Nanobody variants against a HigA family antidote protein

A methionine, set among the acidic side chains of a helix, lay at the heart of this site on the HigA family addiction module antidote protein from Cytophagales. Together with a phenylalanine from further along the chain, it offered the nanobody a nonpolar patch with a charged rim. Every structure and binding effect described here was computed, and none was measured.

Target sequence: MIRDNNGNEIFSGEPTHPGEMLSDELEARGMTQKELARAIEVSATFVSELVRGKKSVSLRIALKLETALAIDAEFWVNAQRNYNRGIAYLKAKNELKQLNLSPAKQKSLLQAVA

Starting nanobody (VHH): QVQLQESGGGLVQPGGSLRLSCAASGFTFSKATMNWVRQAPEKGLEWVSTILALSGSTFYKDSVKGRFTVSRDNAKNTLYLQMNSLKPEDAAQYYCATTMTEDGKPRHYRGQGTQVTVSS

Here is the predicted structure of the unmutated complex.
């Protein structure tokens, strides 16, 4: 866990994929993944993989989600970008831990990657 | 009748902190995904943060991540935004907002907002 100079958490545990928001919104609206797939003109498999965090929300998908769900494309794009940053950070953290560096060295390199 | 009322804005110096609150009524707050958005003079609405209803997962615009923390208290029907390390570019009218689907159509709700001013 990394904190800023004020002690606020920057990254906490697993990064949140925008598919989690999609899953919540489908449940709240009573909409199936198949119905969404038709509305955004993709396969049901693609929607399932979005919900599971296996596919990225591209700009084109973000715009289609905006039309279908009235949730701004900027939300989707920013959520995907933040997820990608969090995953990259976790990968760097795990790699540095496996190298058995001192805690001070590990913290310094993670700050450079963040 | 959906009502959202923001409070907690004010004047702070750069680097300062504020905690915004949004009192909600007229809908099932615990089932609504809630958002913070902001608007600076002569600019459009800018998304700031989202907290999901069911999982409670949080999302932030890049420029505020690490400085702002969104939270909710479903027992009090209240949404919060803790803003730390405030910068002049954060100065804006802040709104809490939600989008619900009613009769198959999206409905957008937001409050009147609360002003955050950061002196340079």
């Amino acid at each position: 866990m990394i904190r800023d100079n004020n002690g606020n958490e920057i990254f906490s545990g697993e990064p949140t994929h925008p598919g989690e928001m999609l899953s919540d919104e489908l449940e709240a609206r009573g909409m199936t993944q198949k119905e969404l797939a038709r509305a955004i003109e993709v396969s049901a498999t693609f929607v399932s993989e979005l919900v599971r965090g296996k596919k990225s929300v591209s700009l084109r998908i973000a715009l289609k989600l905006e039309t279908a769900l009235a949730i701004d494309a900027e939300f989707w794009v920013n959520a995907q970008r933040n997820y990608n940053r969090g995953i990259a950070y976790l990968k760097a953290k795990n790699e540095l831990k496996q190298l058995n560096l001192s805690p001070a060295k590990q913290k310094s390199l993670l700050q450079a990657v963040a | 009748q959906v009502q959202l009322q923001e409070s907690g804005g004010g004047l702070v110096q750069p680097g300062g902190s504020l905690r915004l609150s949004c009192a909600a009524s007229g809908f099932t707050f615990s089932k609504a995904t809630m958002n913070w958005v902001r608007q600076a003079p002569e600019k459009g609405l800018e998304w700031v943060s989202t907290i999901l209803a069911l999982s409670g997962s949080t999302f932030y615009k890049d420029s505020v991540k690490g400085r702002f923390t969104v939270s909710r208290d479903n027992a009090k029907n209240t949404l919060y935004l803790q803003m730390n390390s405030l910068k002049p570019e954060d100065a804006a009218q802040y709104y809490c907002a939600t989008t619900m689907t009613e009769d198959g159509k999206p409905r957008h709700y937001r409050g009147q907002g609360t002003q955050v001013t950061v002196s340079s």

Numbering runs sequentially along each chain and follows no antibody scheme. In the starting model, the binder's CDR2 and framework W47 covered that patch, target M21 and F75, while CDR1 reached target E25 and CDR3 lay against target R29 and A70. Each variant was compared with the parent sequence, meaning the best design at that point.

1. S57T, in CDR2, was predicted to be beneficial. The serine had hydrogen-bonded to target E20, and threonine kept that bond while adding a methyl group. Its branched side chain may have held the hydroxyl more steadily against the carboxylate. Elsewhere, binder D62 gained a hydrogen bond to target N78. The change entered the parent sequence.

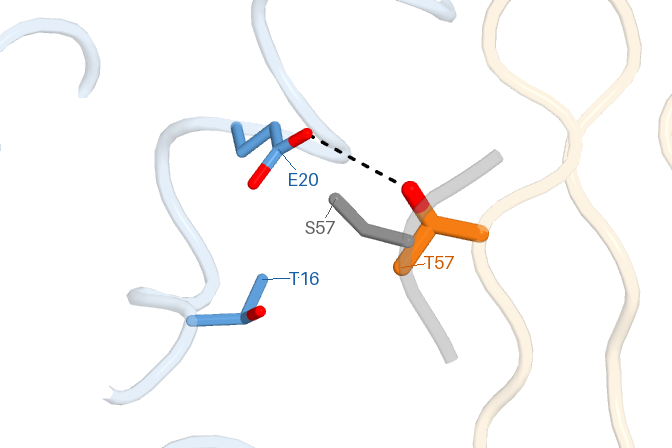
S57T beside target T16 and E20, with the old side chain in gray, the new one in orange and target residues in blue. In every panel, a dashed line is a polar contact in that particular model; the text counts only contacts that most of the models share.

2. With L52K, also in CDR2, predicted affinity fell sharply. Leucine had rested against target M21 and D24, whereas the lysine variant could not be placed on the target with confidence. A positive charge might look attractive beside an acidic helix, but this position probably needed a compact nonpolar group over the methionine. Leucine stayed.

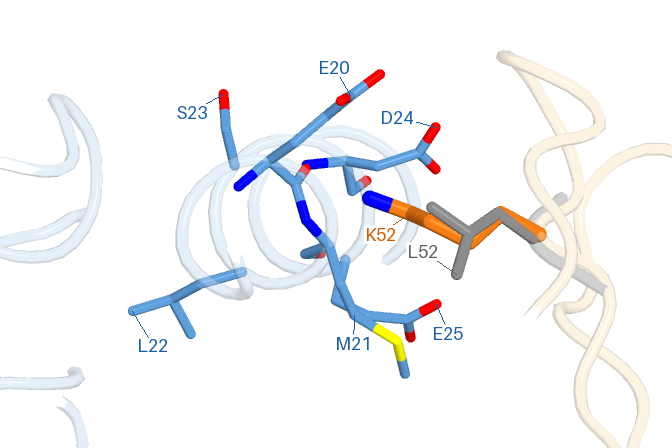
L52K laid onto the parent's pose, with target residues E20 through E25.

3. The CDR1 variant T33S was predicted to bind better. Threonine had both hydrogen-bonded to target E25 and pressed against it, and serine kept only the hydrogen bond. The hydroxyl therefore seemed to be the useful part, and removing the methyl may have eased its approach to the glutamate. S33 was carried forward alongside T57.

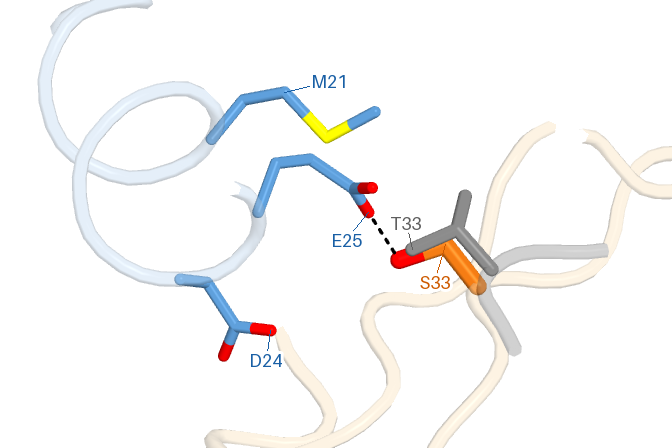
T33S with target M21, D24 and E25.

4. L52R was predicted to be strongly deleterious. In the updated parent, the leucine touched target E20, M21 and D24, and with arginine no reliable complex emerged. Arginine can pair well with carboxylates, but like lysine it put a long, charged side chain where a short hydrocarbon branch had fitted. The change was dropped.

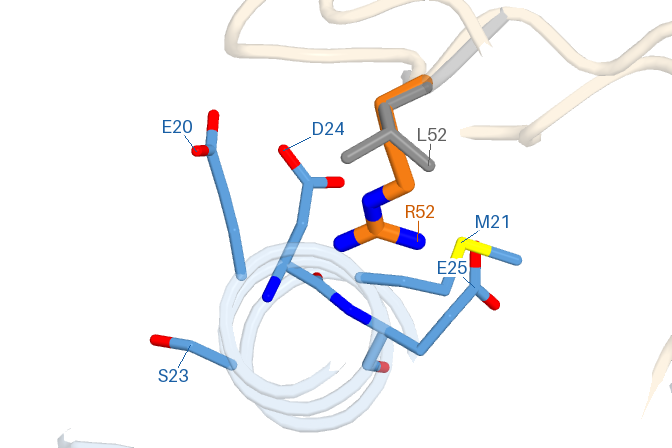
L52R superimposed on the parent's pose, near target E20, M21, D24 and E25.

5. Predicted affinity also fell steeply with L52Y. The leucine's packing against target E20, M21 and D24 gave way to a model with no dependable binding orientation. Tyrosine is uncharged, so charge alone could not account for the results at this position. Its rigid ring was probably too large for the space against the helix, and the parent kept L52.

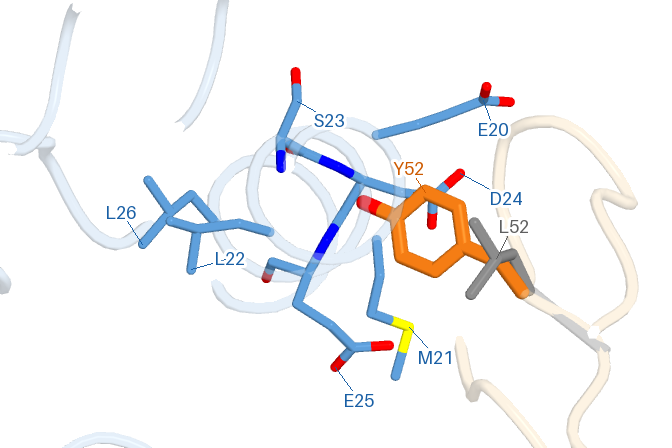
L52Y laid onto the parent's pose, alongside target residues E20 through L26.

6. P106W, in CDR3, was predicted to bind far worse. Proline had lain against target A68, L69 and A70, where a helix runs into a loop, and the tryptophan variant had no convincing placement. Proline both restricts the backbone and presents a small nonpolar surface, and the change plausibly cost that combination. It was not kept.

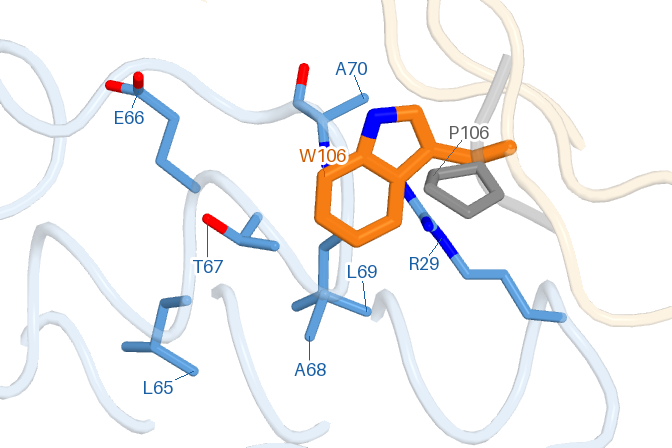
P106W set onto the parent's pose, with target R29 and residues L65 through A70.

7. S33Y brought a large fall in predicted affinity. The CDR1 serine had hydrogen-bonded to target E25, but with tyrosine the position of the whole binder became uncertain. Although tyrosine also has a hydroxyl, it carries it much further from the backbone. Taken with the threonine comparison, this suggested a tight space suited to a small donor, and serine remained.

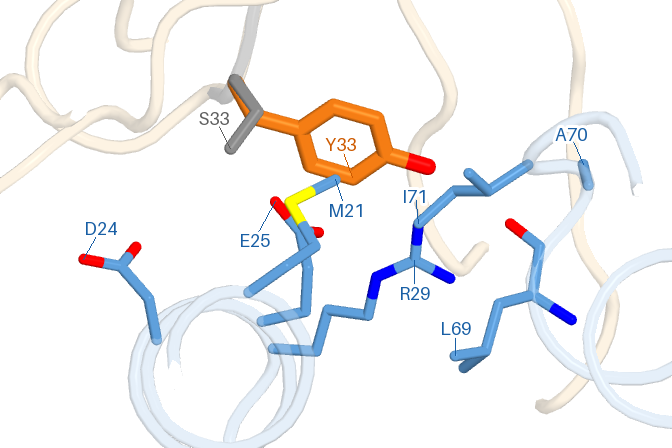
S33Y laid onto the parent's pose, among target residues including M21, E25, R29 and A70.

8. The CDR2 change L54D was predicted to be deleterious. Leucine had leaned on target D24, E27 and A28, and its backbone had hydrogen-bonded to D24. The variant adopted a different pose, in which the aspartate made no consistent contact with the target. Lost packing and repulsion from the two acidic target residues were both likely contributors. The parent was unchanged.

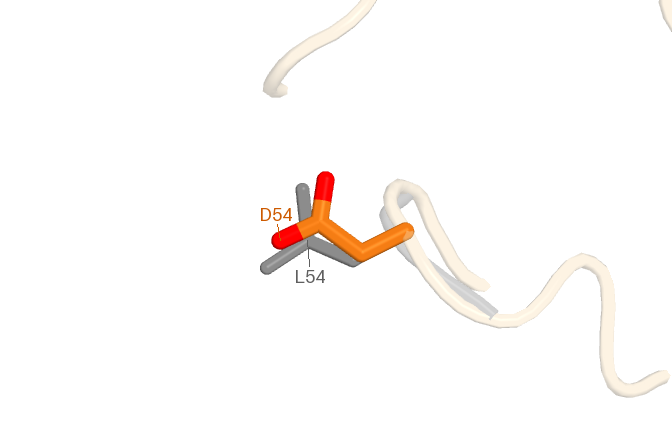
L54D with the parent binder laid onto the variant's pose, and no target residue near enough to be drawn.

9. T101W, in CDR3, was predicted to bind much worse. Threonine had packed against target R29 and hydrogen-bonded to it, while the tryptophan variant yielded no trustworthy complex. An indole can stack on arginine, but here it removed an oxygen able to accept a hydrogen bond and probably added more bulk than the loop could accommodate. T101 was retained.

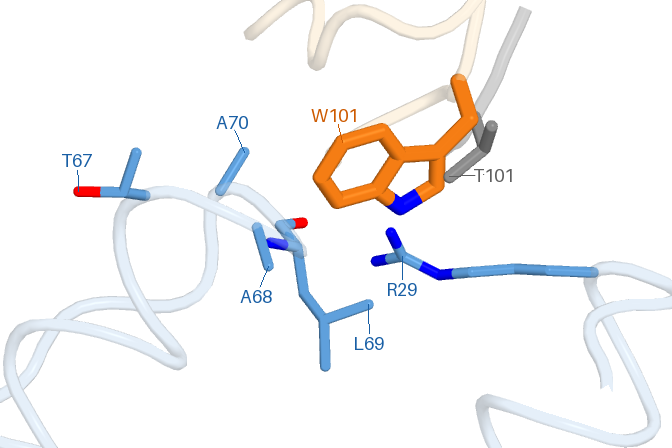
T101W superimposed on the parent's pose, with target R29 and residues T67 through A70.

10. For L52N, the predicted effect was strongly deleterious. The binder sat differently, and in place of leucine's contacts with target E20, M21 and D24, the asparagine hydrogen-bonded to the backbone of target T67. Asparagine is close to leucine in size, so bulk was not the whole explanation either. The charged, aromatic and amide replacements together pointed to a need for both leucine's shape and its nonpolar surface, and leucine stayed.

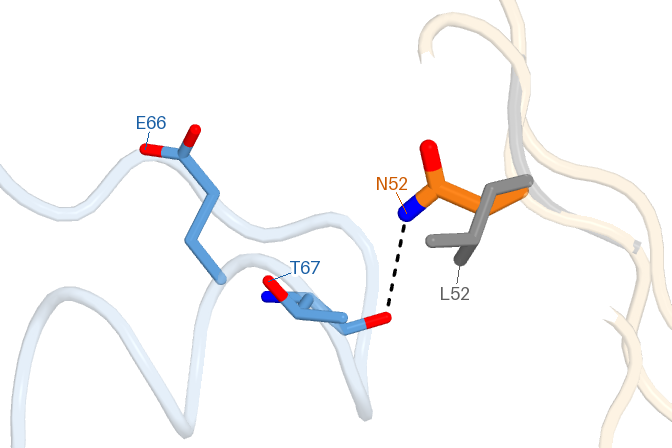
L52N with target E66 and T67, the parent binder laid onto the variant's pose.

11. Predicted affinity fell with P106L. Where proline had met target A68, L69 and A70, leucine lay against target E25, I71 and F75 in a different binding arrangement. These partly hydrophobic contacts apparently did not make up for the original fit, which implied that nonpolar character alone was insufficient at this CDR3 position. The variant was set aside.

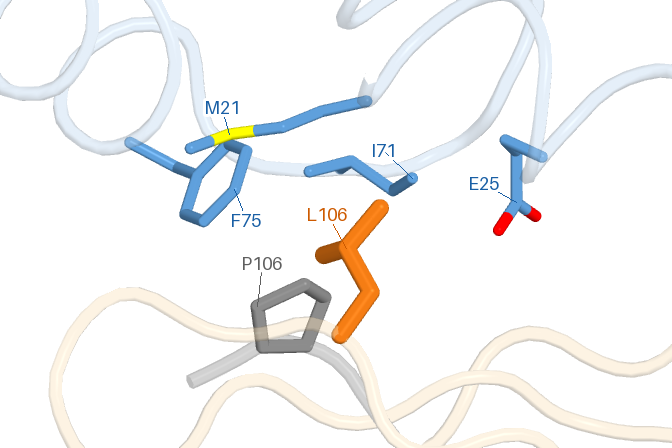
L106 of the P106L variant near target M21, E25, I71 and F75, with the parent binder laid onto its pose.

12. S55P, in CDR2, was predicted to be highly deleterious. Serine had hydrogen-bonded to target E20 and D24, with a further bond from its backbone to D24. The proline variant could not be docked with any assurance. Proline has neither a hydroxyl nor a backbone NH to offer these carboxylates, and it may also have distorted the turn. The parent kept S55.

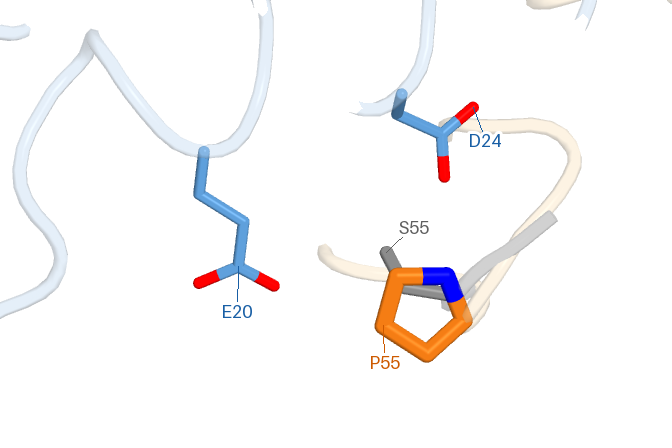
S55P laid onto the parent's pose, beside target E20 and D24.

13. With T99S, in CDR3, predicted affinity rose. Threonine had hydrogen-bonded to target R29 and touched target A70. Serine stayed against A70 and bonded to that residue's backbone instead of the arginine, while binder D62 lost a hydrogen bond to target N82. Shedding the methyl may have let the hydroxyl turn toward the target loop, although the contacts alone did not show why the exchange was favorable. S99 joined S33 and T57 in the parent sequence.

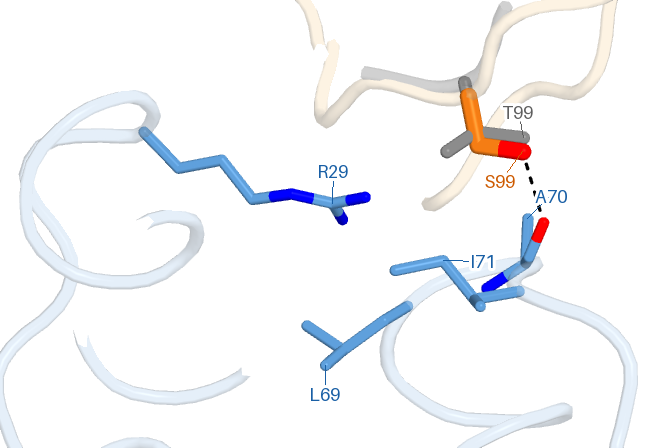
T99S with target R29, L69, A70 and I71.

14. R107W was predicted to bind far worse. This CDR3 arginine had only grazed target A70, yet its replacement left the binder without a well-defined placement. The contacts did not explain the result, though an effect on the conformation of CDR3 was possible. Arginine was retained.

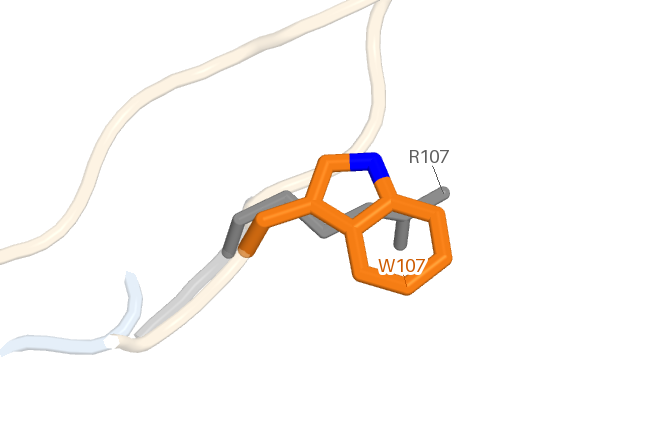
R107W laid onto the parent's pose, with no target residue close enough to be drawn.

15. P106S was predicted to be deleterious. The pose shifted, and serine touched and hydrogen-bonded to target E66 in place of proline's contacts with target A68, L69 and A70. Binder N35 gained a hydrogen bond to target D72, and binder L52 picked up target E25 and I71. Against that, binder S33 lost its bond to target E25, and binder W47 lost both its backbone bond and its packing with target E74. Even a small residue thus rearranged distant contacts, consistent with proline helping to set the binder's register. P106 stayed.

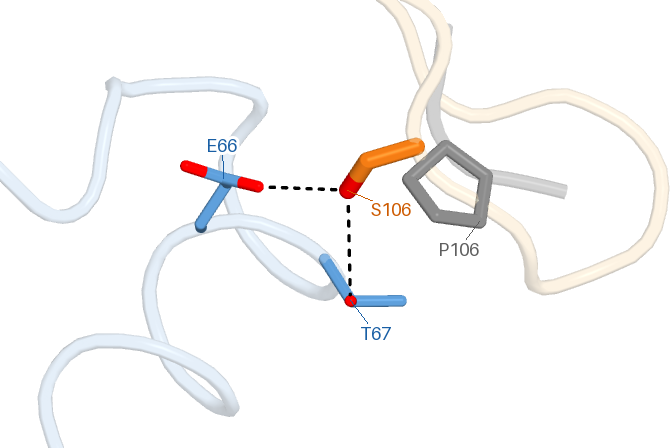
P106S beside target E66 and T67, with the parent binder laid onto the variant's pose.

16. P106F caused a steep fall in predicted affinity. Proline's fit against target A68, L69 and A70 was replaced by no credible binding mode, and the change was discarded. Both aromatic residues fared worse here than leucine or serine, suggesting that losing the proline ring was costly in itself and that a large side chain added to the cost.

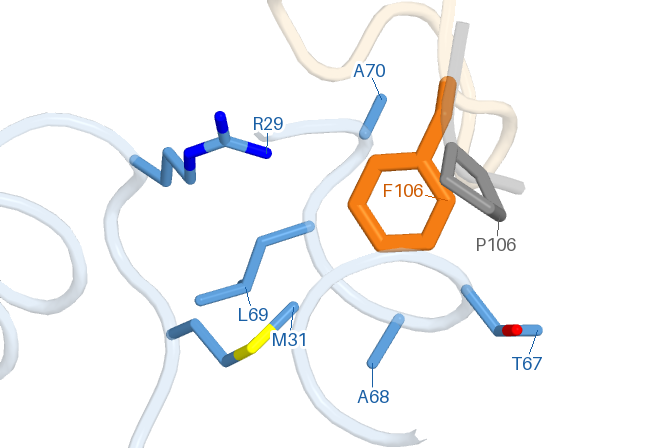
P106F with target R29, M31 and residues T67 through A70.

17. The CDR2 variant F59T was predicted to bind worse. Phenylalanine had spanned target T16, F75 and A79, whereas threonine touched target M21 and F75. The backbone of binder Y60 gained a hydrogen bond to target N78, but that of binder W47 lost its bond to target E74. Binder T50 and L52 also lost their packing against target M21 and E20, respectively. The smaller residue probably could not fill the space occupied by the ring, and F59 was kept.

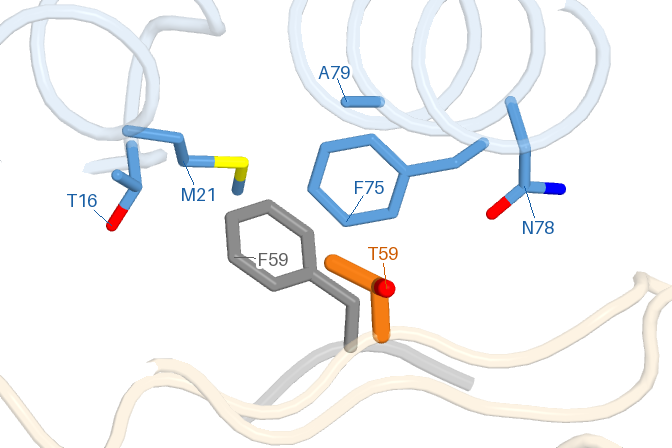
F59T among target T16, M21, F75, N78 and A79.

The best design overall was T33S+S57T+T99S. It was predicted to bind far better than the starting nanobody, and its interface was modelled with moderate confidence.

Final sequence: QVQLQESGGGLVQPGGSLRLSCAASGFTFSKASMNWVRQAPEKGLEWVSTILALSGTTFYKDSVKGRFTVSRDNAKNTLYLQMNSLKPEDAAQYYCATSMTEDGKPRHYRGQGTQVTVSS

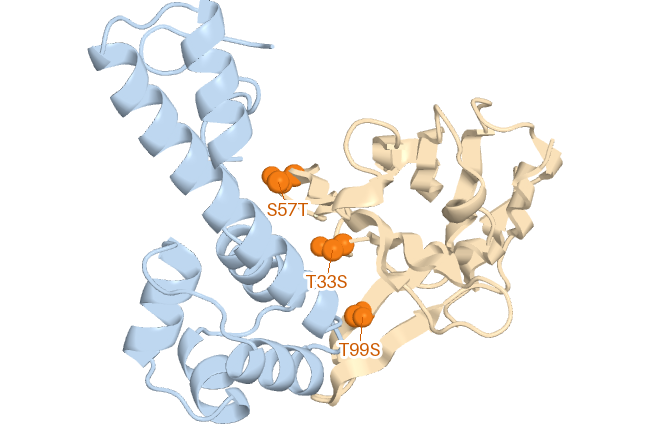
The whole final complex, with the target in pale blue, the binder in pale orange and the side chains changed by T33S+S57T+T99S as orange spheres.

For this target, the predictions favored a closely fitted nonpolar center. That meant leucine at binder position 52 over target M21, leucine at 54 against target D24, E27 and A28, and phenylalanine at 59 against target T16, F75 and A79. In CDR3, proline at 106 suited target A68 through A70 better than any replacement tried. The final model also placed binder W47 and T50 against target F75, with salt bridges from binder K61 to target E74 and from binder D62 to target R81 and R85, although no variant tested those positions.

Around that center, the predictions favored small hydroxyl side chains on the binder: S33 for target E25, S55 for target E20 and D24, T57 for target E20, S99 for the backbone of target A70, and T101 for target R29. The choice between serine and threonine depended on the position, with threonine preferred at 57 and serine at 33 and 99. They argued against the aromatic replacements tried at binder positions 33, 52, 101, 106 and 107, and against a positive charge or an amide at 52, an acid at 54, proline at 55 and threonine at 59.